Designing a nanobody against a bacterial BMC domain protein

How can a binder grip a surface that offers both positive and negative charge, along with small residues and exposed backbone? That is the problem at this site on a bacterial BMC domain-containing protein, formed by two helical stretches and a loop. Polar groups that give up water at an interface need new partners, while nonpolar ones need a close fit.

Target sequence: MGKAYGFFEIPSVTAAVVALDIMCKTAEVEMVTWEKKLGGRLVTIVIRGDVSAVKQAMEAAQEGGIKQPVVQVVIPNPHEEILKLVWQSANRVIS

Starting nanobody: EVQLVESGGGVVQPGGSLRLSCVASRITFSSRHYAWYRQTPGNQRDWLATITPRGTTYYADSVKGRFTVSRDNAKNTVYLQMNSLRPEDTALYYCRDKDYDYWGQGTLVTVSS

Co-folded model of the target and the binder:
């Protein structure tokens, strides 16, 4: 069964850590990767799980985090080209 | 040492209701996230609901509208109110502390006609 992927872009590494902590404590989701841009001033967290779990995790992080996300999206069962990019990123981060 | 103990499981007819309890010991209960899961033989544990320290609740689609999670900080207890029960709700129900990843031993719910 396909998973949903949540992309949560936020303007600070520390805010990203707080958001991720909330996400993982709220619902059954797991971190796939993160991408830091602009020297860490823009961070995209990628999580995955069932659609409902991912949506609720990101909602909780938006409401309870220390900064607001710049953009966020949930993509149910993403196209394989999206998965390729995400997992290539994960391989670099997780080693 | 932290312990989570579930209770309230039993046998109930379809359409019936049951309230599960999860008592936490020796912890700062009010600051933690608690979740309910269930498991059927041969399957992974399914997430059902979470309650935050502030009392905000989140639910899996399969139980939304029928199950309600709540907490009583004075009693260090989390509840799962299960209404409109169906045979597919038959499972072993677990409580989980999401901050420290502790699990209870589970309480069995059987829904049969």
């Amino acid at each position: 069964m396909g998973k949903a992927y949540g992309f949560f872009e936020i303007p600070s590494v520390t805010a990203a850590v707080v958001a991720l902590d909330i996400m993982c404590k709220t619902a059954e989701v797991e971190m796939v990767t993160w991408e830091k841009k602009l020297g860490g001033r823009l961070v995209t967290i990628v999580i995955r799980g069932d659609v409902s779990a991912v949506k609720q995790a990101m909602e909780a992080a938006q409401e309870g985090g220390i900064k607001q996300p710049v953009v966020q999206v949930v993509i149910p069962n993403p196209h394989e080209e999206i998965l390729k990019l995400v997992w290539q990123s994960a391989n670099r981060v997780i080693s | 040492e932290v312990q989570l103990v579930e209770s309230g499981g039993g046998v109930v007819q379809p359409g019936g209701s049951l309230r599960l309890s999860c008592v936490a010991s020796r912890i700062t209960f009010s600051s933690r996230h608690y979740a309910w899961y269930r498991q059927t033989p041969g399957n992974q544990r399914d997430w059902l609901a979470t309650i935050t320290p502030r009392g905000t609740t989140y639910y899996a689609d399969s139980v939304k509208g029928r199950f309600t999670v709540s907490r009583d900080n004075a009693k260090n207890t989390v509840y799962l109110q299960m209404n409109s029960l169906r045979p597919e709700d038959t499972a072993l129900y677990y409580c989980r502390d999401k901050d420290y990843d502790y699990w209870g031993q589970g309480t069995l719910v059987t829904v049969s006609s």

All structures and binding outcomes here are predictions, with no measured affinities behind them. Residues are numbered sequentially along each chain, not by an antibody scheme.

At the start, the binder's H33, K98 and D99 surround target K25, while its Y37, R96 and K98 engage target E28. Binder W47, T50, Y58, Y59 and D61 extend the interface from target T26 to the helix carrying S52 and Q56. Every substitution is in the binder and is made on the reference, the best design so far, which is initially the starting nanobody.

What does Y58N+Y59N do in CDR2? Y58 lies against target T26, Q56 and A60, and Y59 hydrogen bonds to target Q56 through its backbone.

Result: Predicted affinity falls sharply, and the model cannot place the binder reliably. Asparagine probably covers too little of the surface beneath Y58, though either substitution could be responsible.

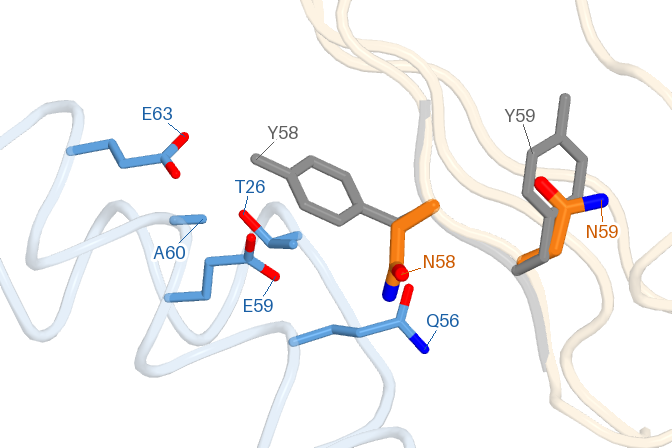
Y58N+Y59N laid onto the reference pose near target T26, Q56 and A60, with old side chains gray, new ones orange and target residues blue. Throughout, dashed lines are the polar contacts of just the one model drawn; the description keeps to bonds found in a majority of the models.

How does Y58N+Y59Q fare, with a longer amide replacing the tyrosine whose backbone meets target Q56?

Result: It also scores far below the reference, with no dependable pose. The extra length at 59 evidently cannot make up for removing both rings.

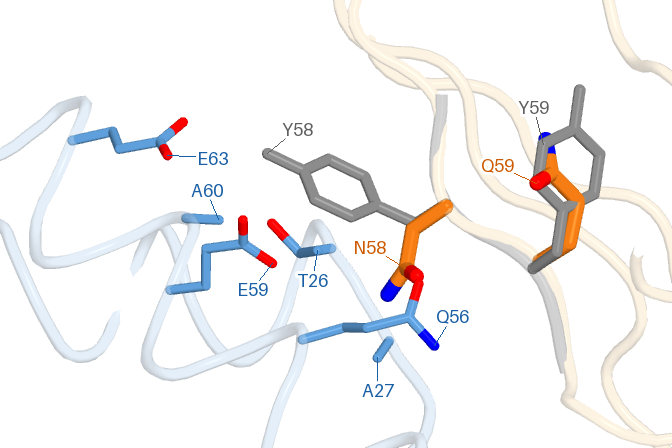
Y58N+Y59Q laid onto the reference pose near target T26, Q56 and A60.

What about K98R+D99N in CDR3? K98 forms a salt bridge with target E28, hydrogen bonds to the backbone of C24 and rests against K25. D99 touches target K25 and pairs with its charge.

Result: Predicted affinity is lower. R98 keeps the E28 bridge and bonds to the backbone of target C24, K25 and A27, but N99 only grazes K25, and binder R96 loses its bridge to E28. The added hydrogen bonds may not repay the lost charge pairs.

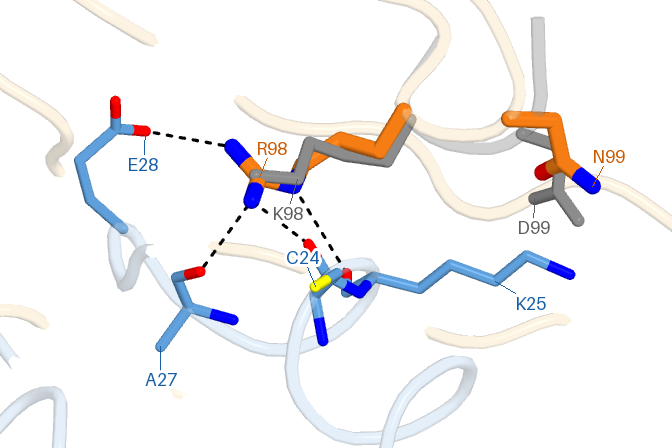
K98R+D99N beside target C24, K25, A27 and E28.

What happens with Y59E alone, at a position that meets target Q56 through its backbone?

Result: The design is predicted to bind worse, although the backbone bond survives. The contacts do not explain the drop; perhaps the tyrosine helps support the binder's own structure.

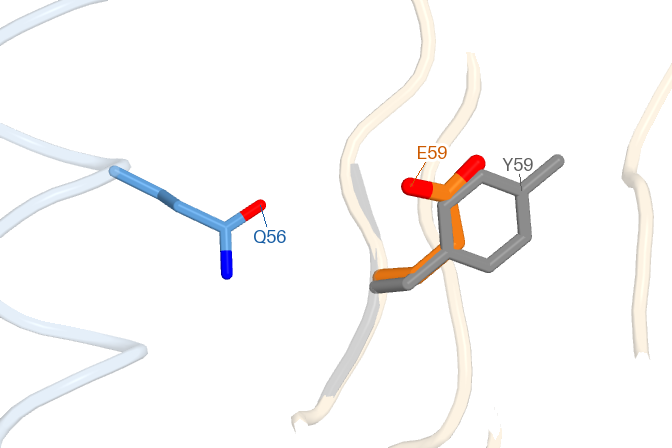
Y59E beside target Q56.

How does R54D+K98L compare? R54 in CDR2 has no regular target partner, whereas K98 touches target C24, K25 and E28.

Result: The design is much less likely to bind, by the model, and its placement is uncertain. Leucine can neither pair with E28 nor donate a side-chain hydrogen bond, a plausible cause, though the charge reversal at 54 may contribute.

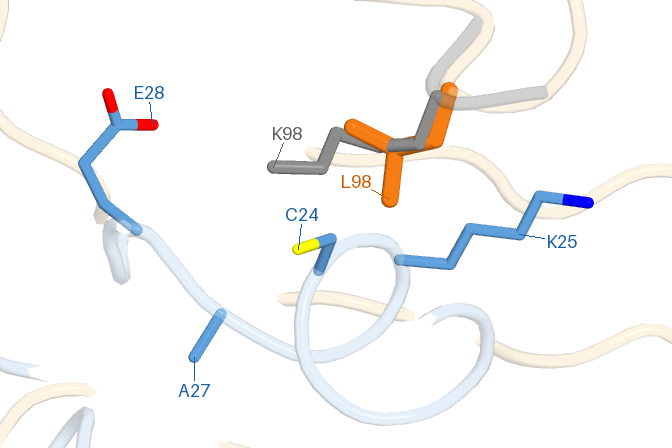
K98L beside target C24, K25, A27 and E28.

What follows from Y58Q+R96I? Y58 covers target T26, Q56 and A60, and R96 in CDR3 forms a salt bridge with target E28.

Result: Predicted affinity is far lower, and no convincing pose emerges. A ring and a charge pair disappear together, so their costs cannot be separated.

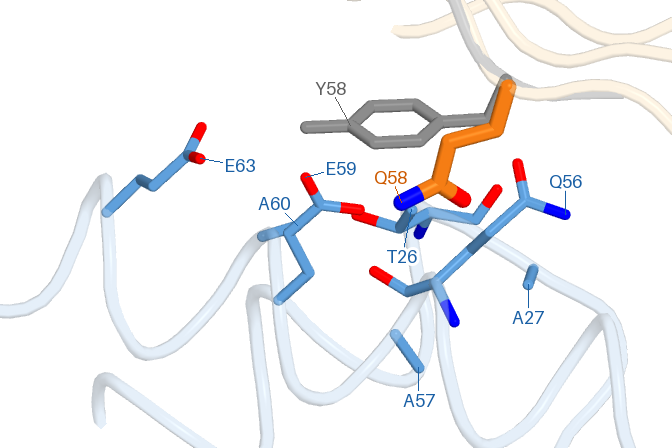
Y58Q laid onto the reference pose near target T26, Q56 and A60.

What does Y59P do to the position whose backbone bonds to target Q56?

Result: Predicted affinity falls. The bond persists, presumably through the carbonyl, since proline has no backbone NH. As with glutamate, keeping this bond is not enough, which suggests an indirect role for the tyrosine.

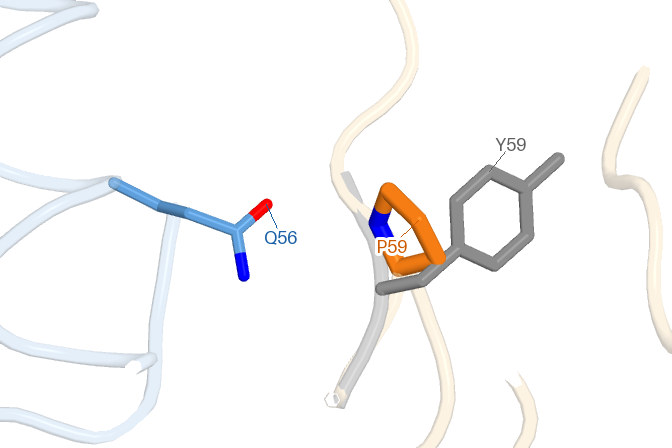
Y59P beside target Q56.

What is the effect of D101G, at a CDR3 position with no lasting target contact?

Result: The design scores above the reference and replaces it, so D101G is carried forward. G101 makes no lasting contact either. Removing a charge or freeing the backbone might help the loop present K98 and D99.

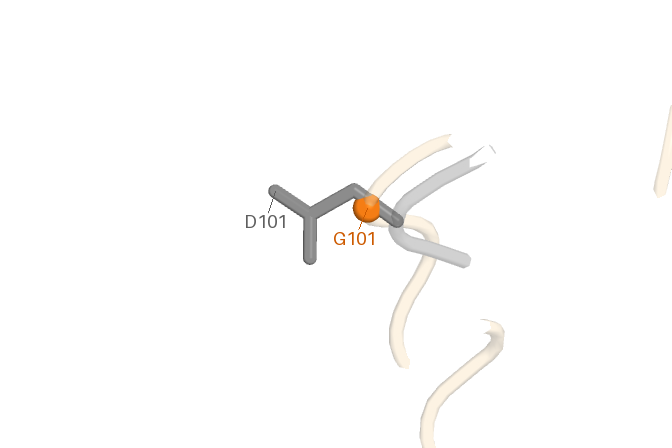
D101G, with no target residue close enough to draw.

How does R32I+H33Y fare in CDR1? R32 has no consistent target contact, and H33 rests against target K25.

Result: Predicted affinity rises, and both substitutions join the reference. Y33 reaches target T26 as well as K25, while I32 remains uninvolved. The larger ring plausibly covers more nonpolar surface, but the gain belongs to the pair.

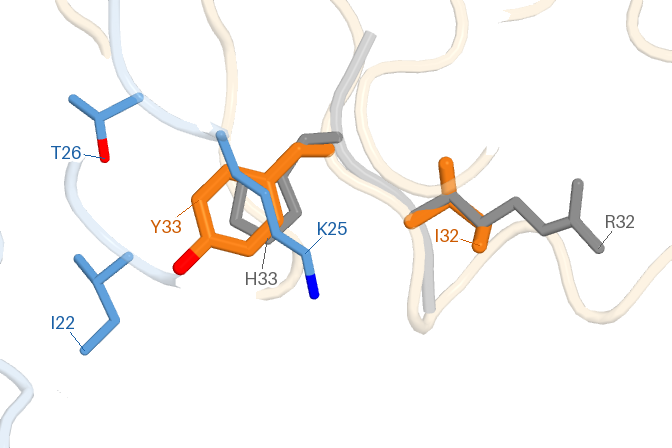
R32I+H33Y near target I22, K25 and T26.

What about T50Q+Y59F in CDR2? T50 sits against target T26 and hydrogen bonds to its backbone, while Y59 makes the backbone bond to target Q56.

Result: The design is predicted to bind much worse, with no trustworthy pose. Glutamine may be too long for the space at T26, although the loss of the Y59 hydroxyl could also matter.

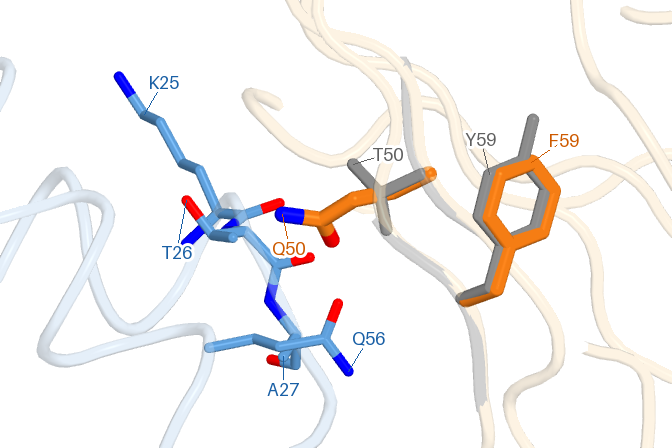
T50Q+Y59F laid onto the reference pose near target K25, T26, A27 and Q56.

Does T56N matter, at a CDR2 position without a regular target partner?

Result: Predicted affinity is about the same, and the reference keeps T56. The asparagine finds no partner either, so this polar exchange seems to have little to act on.

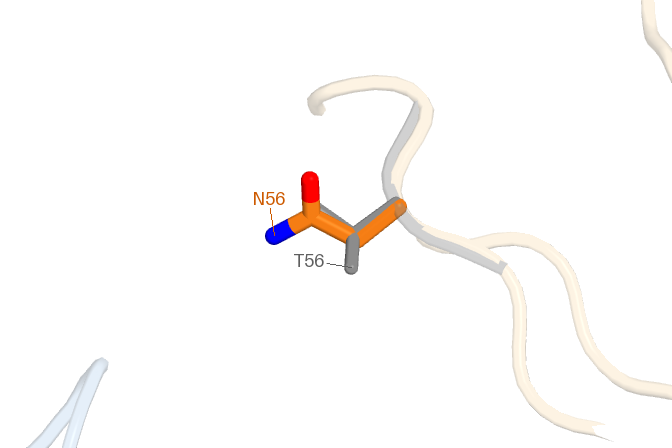
T56N, with no target residue close enough to draw.

What happens with Y33I, which exchanges the ring lying on target K25 and T26 for a branched aliphatic side chain?

Result: Predicted affinity falls steeply, and the pose becomes unreliable. Hydrophobicity alone appears insufficient. Histidine and tyrosine both offer a flat ring, which may suit the long side chain of target K25.

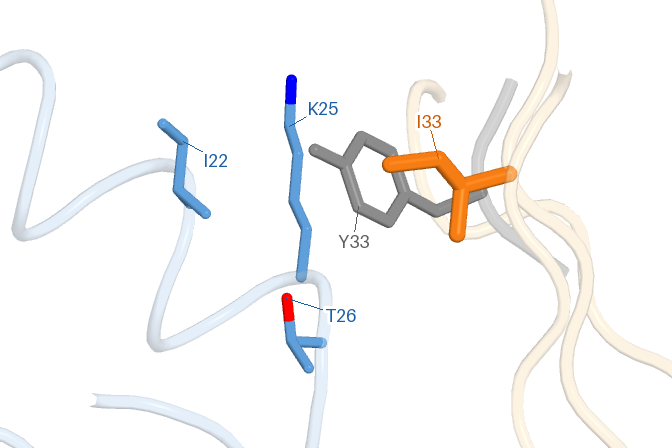
Y33I near target I22, K25 and T26.

And T52N, at another CDR2 position lacking a consistent target contact?

Result: The design is predicted to bind better and becomes the reference. N52 gains no lasting contact, so the interface offers no direct explanation; an effect on loop shape is possible.

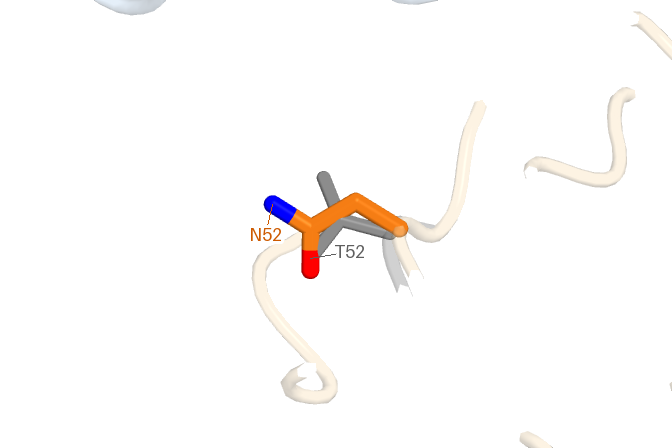
T52N, with no target residue close enough to draw.

What does K98G do by removing the side chain that meets target C24, K25 and E28?

Result: It scores far below the reference, and the model finds no settled placement. This single substitution isolates the importance of K98, probably for its charge and reach, though glycine may also loosen the loop.

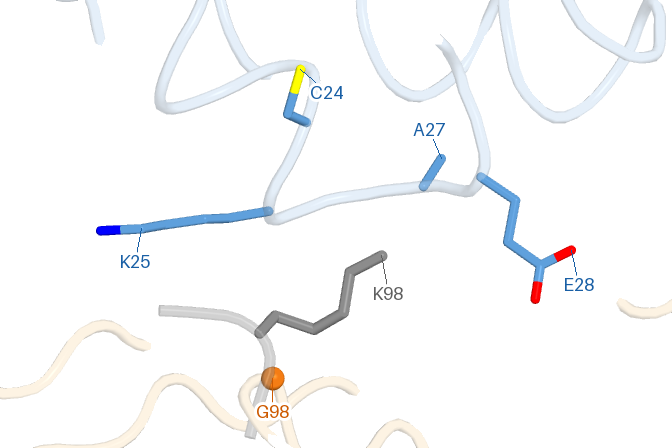
K98G beside target C24, K25, A27 and E28.

How does Y34F compare, removing a hydroxyl from a CDR1 residue with no lasting target contact?

Result: It scores about level with the reference, which retains Y34. F34 also stays out of the interface, and the hydroxyl seems dispensable.

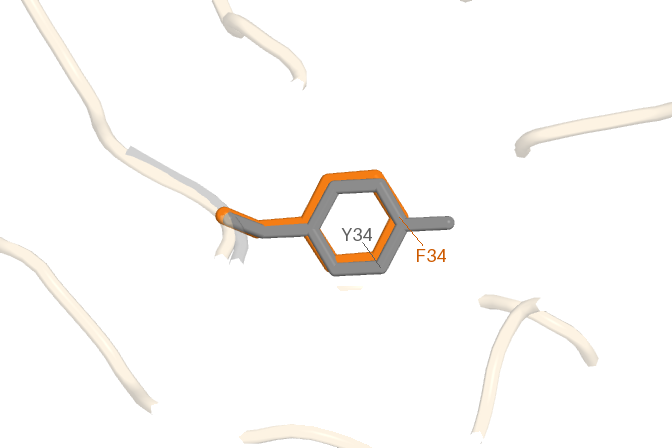
Y34F, with no target residue close enough to draw.

What follows from Y33P+T50S? Y33 covers target K25 and T26, and T50 both touches T26 and bonds to its backbone.

Result: Predicted affinity is much lower. P33 touches only target K25, S50 keeps the hydrogen bond but loses the packing, and binder D99 no longer nestles against K25. Thinner coverage of K25 and T26 is the likely cost.

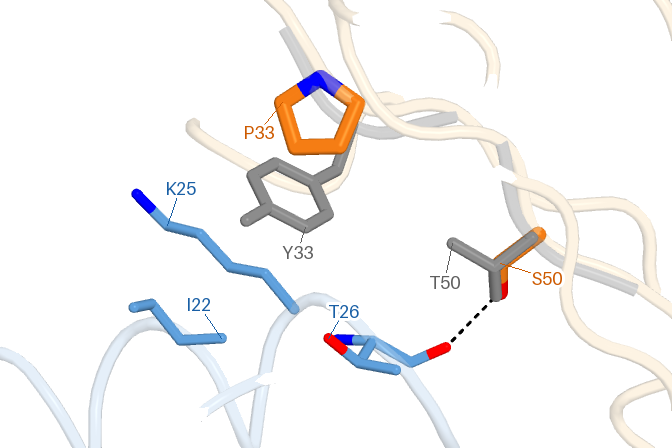
Y33P+T50S near target I22, K25 and T26.

What about T28D+S31T, at two CDR1 positions without regular target partners?

Result: Predicted affinity is essentially unchanged, and neither substitution is kept. Both new residues remain outside the interface, which probably explains the tolerance.

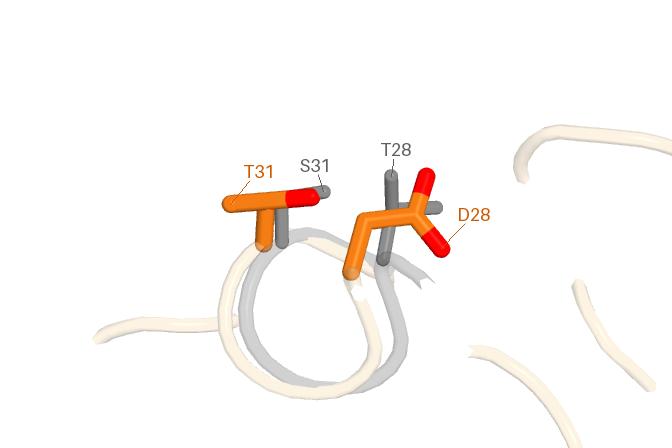
T28D+S31T, with no target residue close enough to draw.

The best design overall carries R32I+H33Y+T52N+D101G. It is predicted to bind far better than the starting nanobody, with a confidently modelled interface.

Final nanobody: EVQLVESGGGVVQPGGSLRLSCVASRITFSSIYYAWYRQTPGNQRDWLATINPRGTTYYADSVKGRFTVSRDNAKNTVYLQMNSLRPEDTALYYCRDKDYGYWGQGTLVTVSS

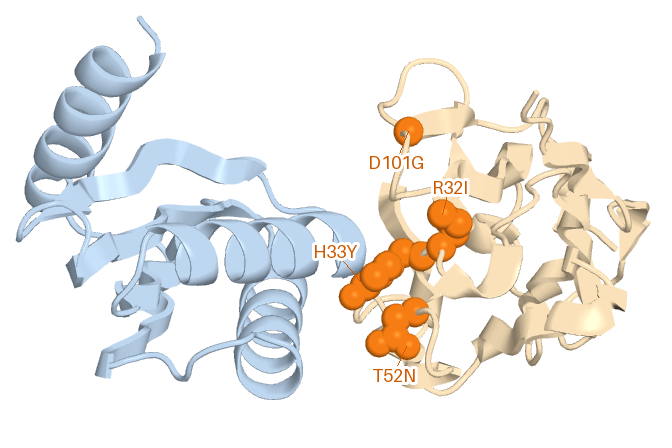
The final complex, with the target pale blue, the binder pale orange and side chains that differ from the start as orange spheres.

So what does this target want? The predictions favor an aromatic ring at binder position 33, over target K25 and T26, and complementary charges in CDR3: K98 for target E28 and the C24 backbone, and D99 for target K25. The R96 salt bridge is absent from the final interface, so it appears less essential. In CDR2 they favor a compact T50 against target T26, Y58 across T26, Q56 and A60, and tyrosine at 59, although 50 and 58 change only in pairs.

The framework supplies the rest, untested by substitution: Y37 bonds to target E28, W47 covers A27, E28 and A53, and D61 bonds to S52. Beyond the direct contacts, the predictions favor binder N52 and G101, for uncertain reasons. They argue against removing the rings at 33, 58 and 59, neutralizing 98 or 99, or assuming that a preserved hydrogen bond makes a substitution harmless.